The target is the SipL SPOCS domain-containing protein from Clostridium.

Target sequence: MKDYNIAVNGLTASEKVSRNLRNIPHSKIEQSNILRLSYMPYEVSKILSVNIGISIKTFKKTKLDKGCKVNIIGFRNIDINYLASDSDKEVHELKYKIPFSTELSYNYNDIKVKNVYVPVDKLQLKILDPKQLILETRVYVAPVVL

Starting antibody Fv, numbered sequentially along each chain: VH: QVQLQESGPGLVKPSETLSLTCTVSGVSVIFLGWHWVRQAPGKGLEWLGVIFNGEYIYYNTPFTSRLTISVDTSKNQFSLKLSSVTAADTAVYYCARTGFMKLDHWGQGTLVTVSS VL: EIVLTQSPDFQSVTPKEKVTITCRASQSVGNFLHWYQQKPDQSPKLLIKHATTLESGIPSRFSGSGSGTDFTLTINSLEAEDAATYYCQQTYSQPMTFGQGTKLEIK

Every structure and ranking here is a computed prediction, with no affinity measurement behind it.

The first mutant, light-chain F32V, ranks lower than the starting design, which remains the incumbent. Light-chain Phe32, in CDR-L1, rests against target Gln124 and Lys126. With valine there, the complex cannot be modelled reliably. A flat aromatic ring can cover the methylene groups of long polar side chains, and valine is probably too short to do the same.

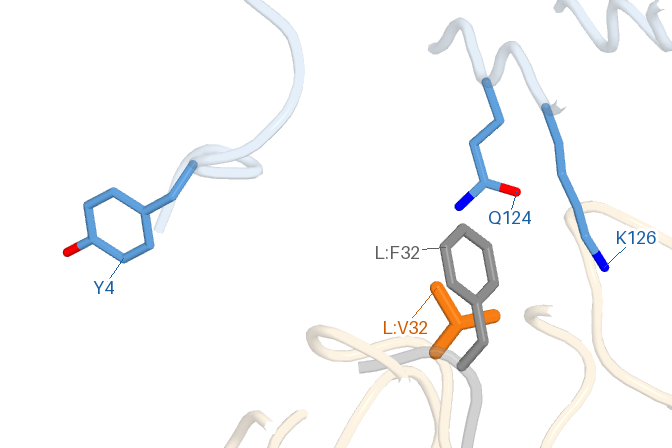
Light-chain F32V is shown with target Tyr4, Gln124 and Lys126, with the old side chain in gray, the new one in orange and target residues in blue. Only one of the repeated predictions is pictured each time, with dashes for its possible hydrogen bonds; the discussion ignores those that don't recur across predictions.

Heavy-chain R97Y also ranks below the incumbent and is dropped. The arginine, at the base of CDR-H3, only grazes target Glu30, and the mutant has no dependable docking arrangement. Losing a positive charge near that glutamate may matter, but so faint a contact does not explain the result.

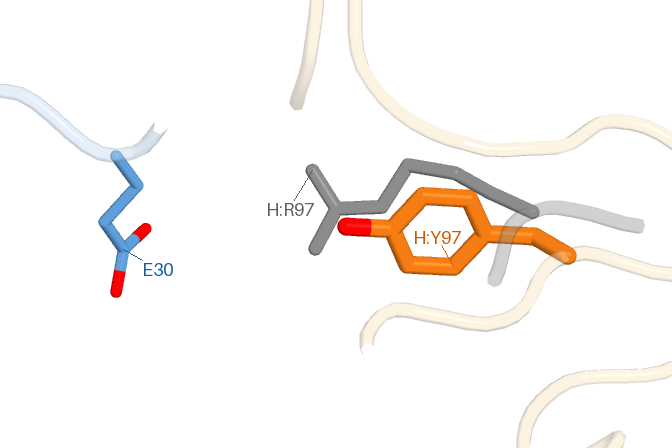
Heavy-chain R97Y is shown beside target Glu30.

Combining heavy-chain L32T and F100I with light-chain F32L gives a lower rank, so none is kept. In the incumbent, heavy-chain Leu32 of CDR-H1 touches target Gln31 and hydrogen-bonds through its backbone to target Ser32. Heavy-chain Phe100 of CDR-H3 lies across target Lys122, Gln124, Glu136, Thr137 and Arg138, with its backbone bonded to Glu136. The mutant's placement is uncertain. Removing this ring along with the light-chain ring over target Gln124 and Lys126 plausibly thins the packing, although no single replacement can be blamed.

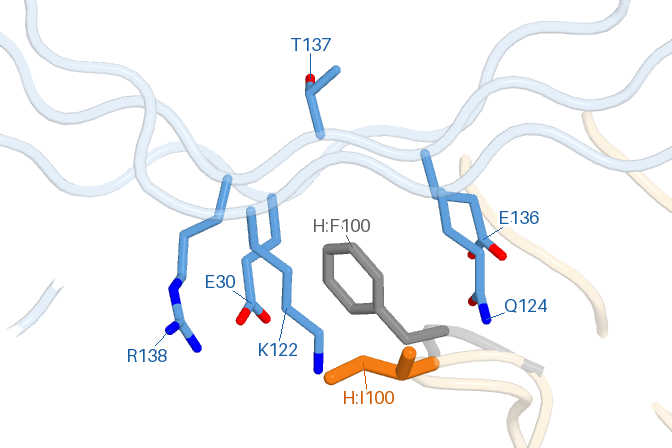
Heavy-chain F100I is overlaid on the earlier design's pose, among target Lys122, Gln124, Glu136, Thr137 and Arg138.

With heavy-chain G99Y and light-chain Y92Q, the design ranks far higher and becomes the incumbent. Heavy-chain Gly99, in CDR-H3, has no side chain and hardly reaches target Glu136. Tyrosine lies against target Glu30 and hydrogen-bonds to the backbone of target Thr137. In CDR-L3, light-chain Gln92 retains the backbone hydrogen bond to target Lys126.

Elsewhere, heavy-chain Phe31 and Asn53 gain hydrogen bonds to the target backbone at Ser32 and Ile34, respectively, and heavy-chain Lys102 no longer sits near the like-charged target Lys122. In exchange, heavy-chain Phe100 leaves target Arg138, and heavy-chain Met101 loses its backbone bond to target Glu136. Filling unused space with tyrosine seems the likeliest source of the gain, but the replacements are not tested separately.

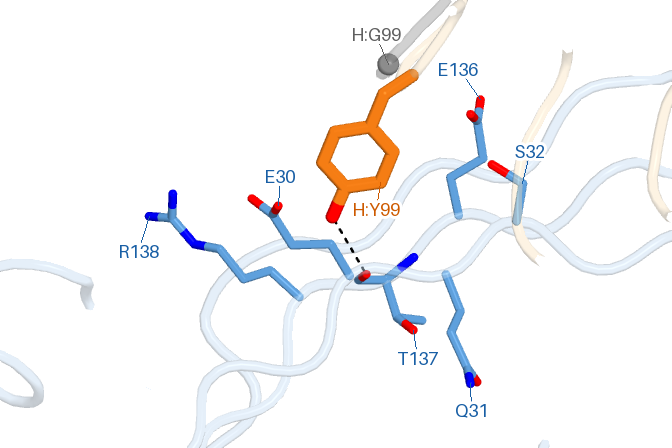
Heavy-chain G99Y is shown with target Glu30, Glu136, Thr137 and their neighbours.

The mutant carrying heavy-chain Y56H and light-chain Q94F ranks far lower and is set aside. Heavy-chain Tyr56, in CDR-H2, contacts target Ile34, Arg36 and Gln132 and hydrogen-bonds to that arginine. Light-chain Gln94, in CDR-L3, merely brushes target Leu128. No trustworthy complex emerges for the pair. Histidine may fall short of tyrosine's partners, phenylalanine may crowd its surroundings, or both.

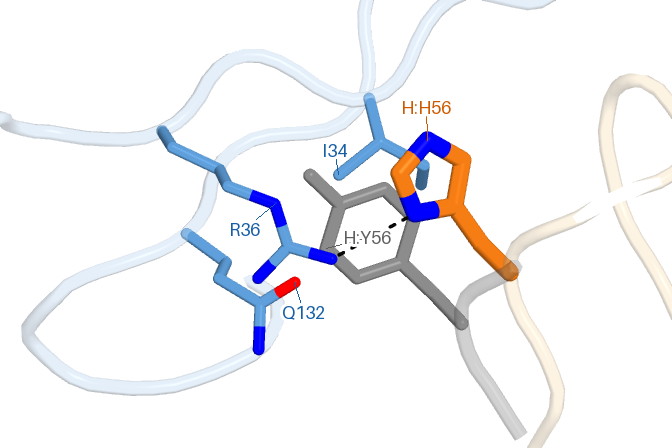
Heavy-chain Y56H is shown with target Ile34, Arg36 and Gln132.

Heavy-chain L32H, together with light-chain F32Y and Q92Y, ranks higher, and all three pass into the incumbent. Heavy-chain His32 keeps the contact with target Gln31 and makes a backbone hydrogen bond to target Ser32. Light-chain Tyr32 stays on target Lys126, trades Gln124 for Tyr4, and bonds to the backbone of target Asp3. Light-chain position 92, restored to tyrosine, keeps its bond to target Lys126 while also meeting Tyr4 and bonding to the backbone of target Lys2.

Heavy-chain Tyr99 additionally settles against target Glu136, although the recently gained bonds from heavy-chain Phe31 and Asn53 disappear and heavy-chain Phe52 leaves target Ile34. Tyrosine offers both a ring and a hydroxyl, which may suit the target's N-terminal loop, but the credit belongs to the whole set.

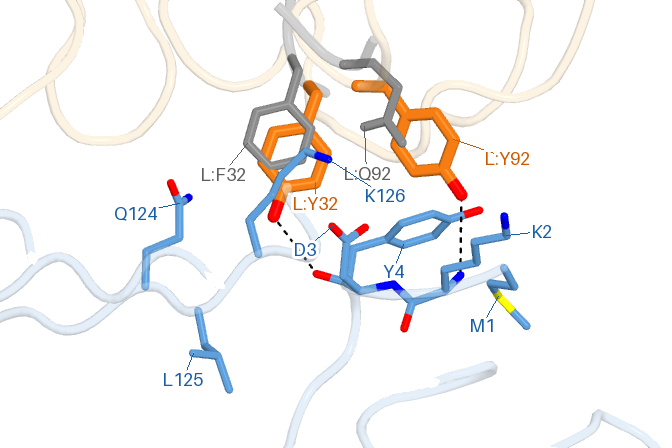
Light-chain F32Y and Q92Y are shown with target Lys2, Asp3, Tyr4, Gln124 and Lys126.

Heavy-chain F31L ranks about level with the incumbent and is not adopted. This CDR-H1 phenylalanine leans on target Gln31, whereas leucine only skims target Glu30 and Ser32. The backbone bond from heavy-chain His32 to target Ser32 is also lost. Since the rank hardly moves, neither the ring's packing nor that bond appears essential.

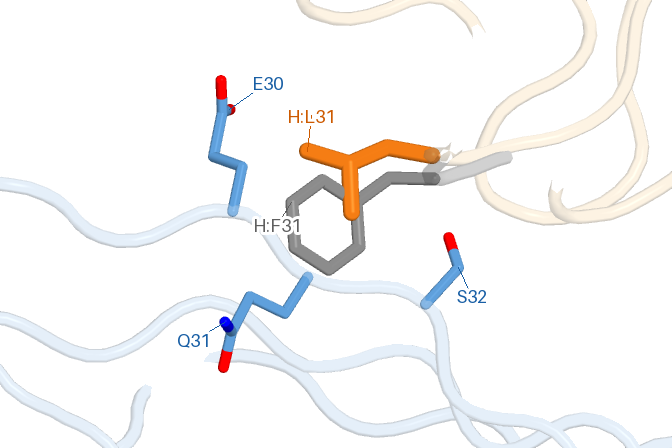
Heavy-chain F31L is shown with target Glu30, Gln31 and Ser32.

For heavy-chain Y58N, the rank is far lower, and tyrosine stays. From CDR-H2, it covers target Leu128 and Asp129 and hydrogen-bonds to the aspartate. The mutant cannot be placed with confidence. Asparagine can also donate hydrogen bonds, but it presumably lacks the reach and the nonpolar surface to serve both target residues.

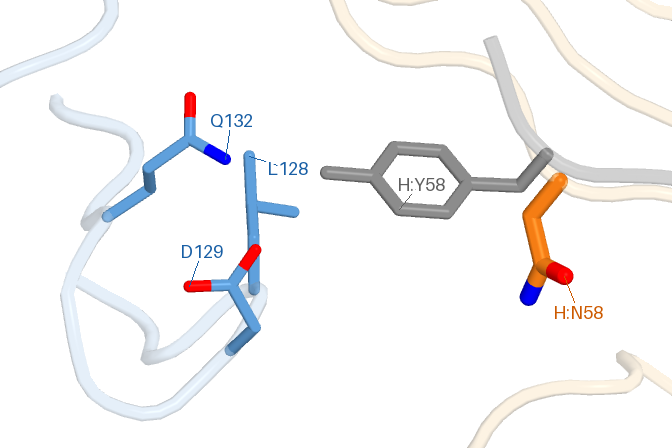
Heavy-chain Y58N is shown with target Leu128, Asp129 and Gln132.

Light-chain H50L ranks far below the incumbent and is discarded. The CDR-L2 histidine hydrogen-bonds to target Gln124, while leucine finds no lasting partner. Heavy-chain Tyr99 also loses its contacts with target Glu136 and Thr137, bonding to target Glu30 instead, and heavy-chain Met101 comes against target Gln124. The histidine may therefore both satisfy a polar group and help hold the wider interface in register.

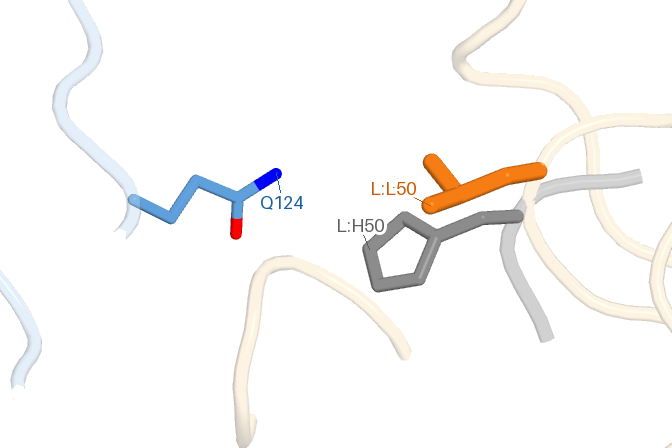
Light-chain H50L is shown beside target Gln124.

The single replacement heavy-chain F31N ranks higher and is carried forward. Asparagine preserves phenylalanine's contact with target Gln31 and adds hydrogen bonds to the backbone of target Glu30 and Ser32. Heavy-chain His32 gains packing against target Glu30 while giving up its backbone bond to Ser32, and light-chain Tyr32 now reaches target Gln124. Because phenylalanine and leucine rank alike here, the advantage probably comes from the amide, which can pair with a strand's backbone as neither nonpolar side chain can.

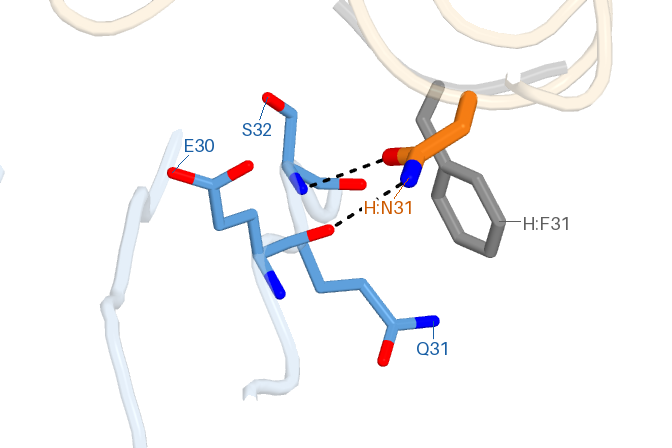
Heavy-chain F31N is shown with target Glu30, Gln31 and Ser32.

Heavy-chain Y99R sends the rank far lower, leaving the incumbent in place. Arginine still lies against target Glu30 and forms a salt bridge with it, but lacks tyrosine's contacts with target Glu136 and the Thr137 backbone. Hydrogen bonds rearrange around target Ser32, heavy-chain His32 comes off target Gln31, and heavy-chain Phe100 comes off target Leu123. Like glycine, arginine fails to span the target strands carrying Glu30 and Thr137, and a charge pair apparently cannot compensate.

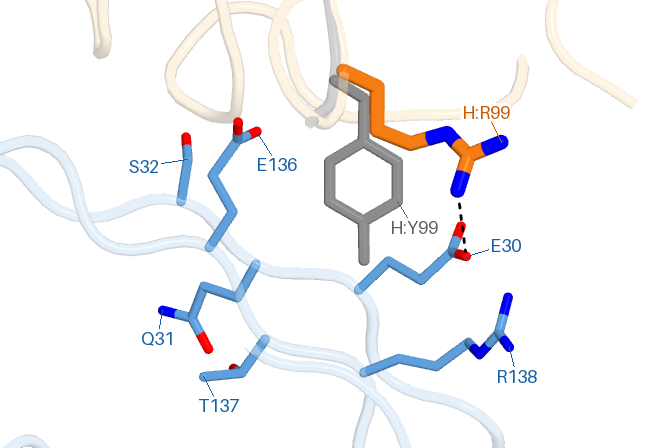
Heavy-chain Y99R is shown with target Glu30, Glu136, Thr137 and their neighbours.

Paired, heavy-chain E55L and light-chain Y92K rank far lower, and neither is retained. Heavy-chain Glu55, in CDR-H2, forms a salt bridge with target Arg36, whereas leucine makes no consistent contact. Light-chain Lys92 keeps the backbone bond to target Lys126 but exchanges packing against target Tyr4 for a salt bridge with Asp3. Heavy-chain Tyr99 also loses touch with target Glu136. Any of these losses could contribute, and again a new salt bridge does not guarantee a higher rank.

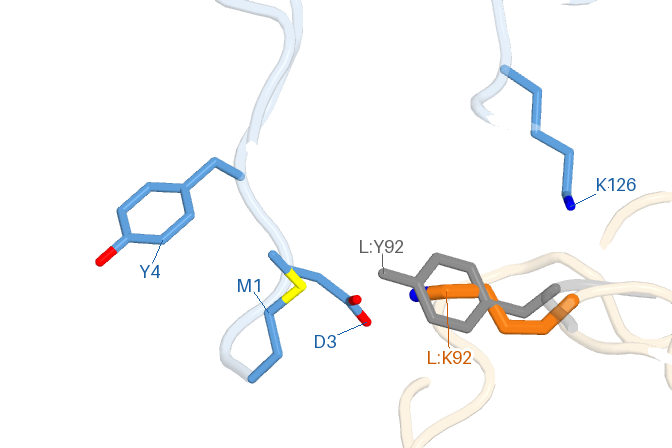
Light-chain Y92K is shown with target Met1, Asp3, Tyr4 and Lys126.

A mutant with heavy-chain N31V and F52Q ranks far lower and is rejected. Valine's side chain cannot reproduce asparagine's bonds to the backbone of target Glu30 and Ser32. In CDR-H2, polar glutamine replaces a ring seated on target Leu128 and Ile134. Each looks like a chemical mismatch, but the modelled complex is too uncertain to show new contacts, and their effects cannot be separated.

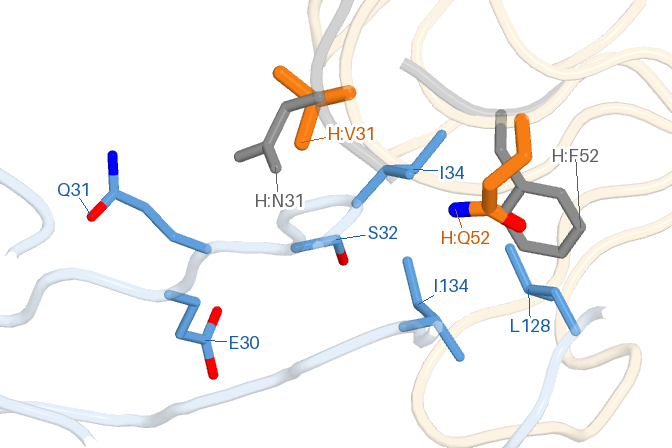
Heavy-chain N31V and F52Q are shown with target Glu30, Gln31, Ser32, Ile34, Leu128 and Ile134.

Heavy-chain E55Q plus M101H ranks far lower, so the incumbent stands. Glutamine removes the charge that pairs with target Arg36, and histidine puts a rigid, polar ring where the flexible CDR-H3 methionine lies along target Lys126. The prediction yields no reliable arrangement. Both mutants lacking heavy-chain Glu55 fare badly, suggesting that its salt bridge matters, though each carries another replacement.

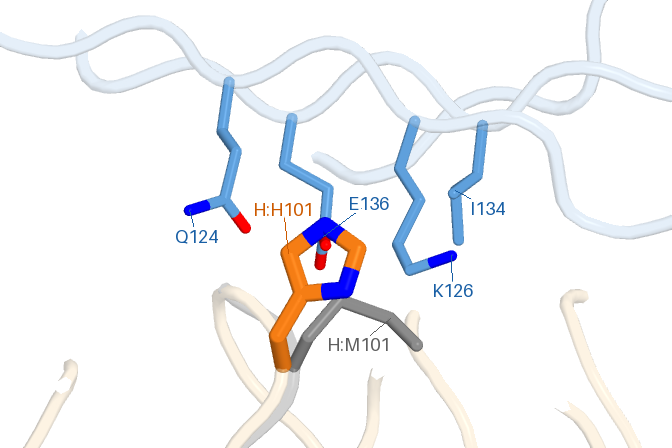
Heavy-chain M101H is overlaid on the earlier design's pose, near target Gln124, Lys126, Ile134 and Glu136.

The best design overall carries heavy-chain F31N, L32H and G99Y and light-chain F32Y, with light-chain position 92 back at its original tyrosine. It ranks far higher than the start, and its interface is predicted with confidence.

Final sequence: VH: QVQLQESGPGLVKPSETLSLTCTVSGVSVINHGWHWVRQAPGKGLEWLGVIFNGEYIYYNTPFTSRLTISVDTSKNQFSLKLSSVTAADTAVYYCARTYFMKLDHWGQGTLVTVSS VL: EIVLTQSPDFQSVTPKEKVTITCRASQSVGNYLHWYQQKPDQSPKLLIKHATTLESGIPSRFSGSGSGTDFTLTINSLEAEDAATYYCQQTYSQPMTFGQGTKLEIK

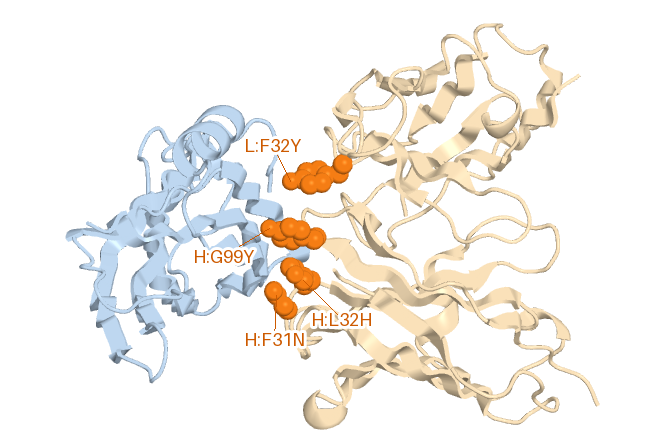
The whole final complex is shown with the target in pale blue, the binder in pale orange and the side chains that differ from the start as orange spheres.

Against this target, the predictions favor aromatic side chains laid across the strands, supported by well-placed hydrogen bonds. In the heavy chain, that means tyrosine at 99 to span target Glu30, Glu136 and Thr137, and tyrosine at 58 for target Leu128 and Asp129. A small amide at heavy-chain 31 suits the target backbone around Gln31. In the light chain, they favor a ring at 32 over target Gln124 and Lys126, and a hydrogen-bonding histidine at 50 for Gln124.

Other preferences rest on combined replacements and are less certain. In the heavy chain, these are Phe100 across target Lys122 to Gln124, Phe52 on target Leu128 and Ile134, Glu55 and Tyr56 at target Arg36, His32 by target Gln31, and Met101 along target Lys126. The same caution applies to light-chain Tyr92 against target Tyr4. The predictions disfavor shrinking the well-packed rings, making hydrogen-bonding side chains nonpolar, and giving up an aromatic contact merely to gain a salt bridge.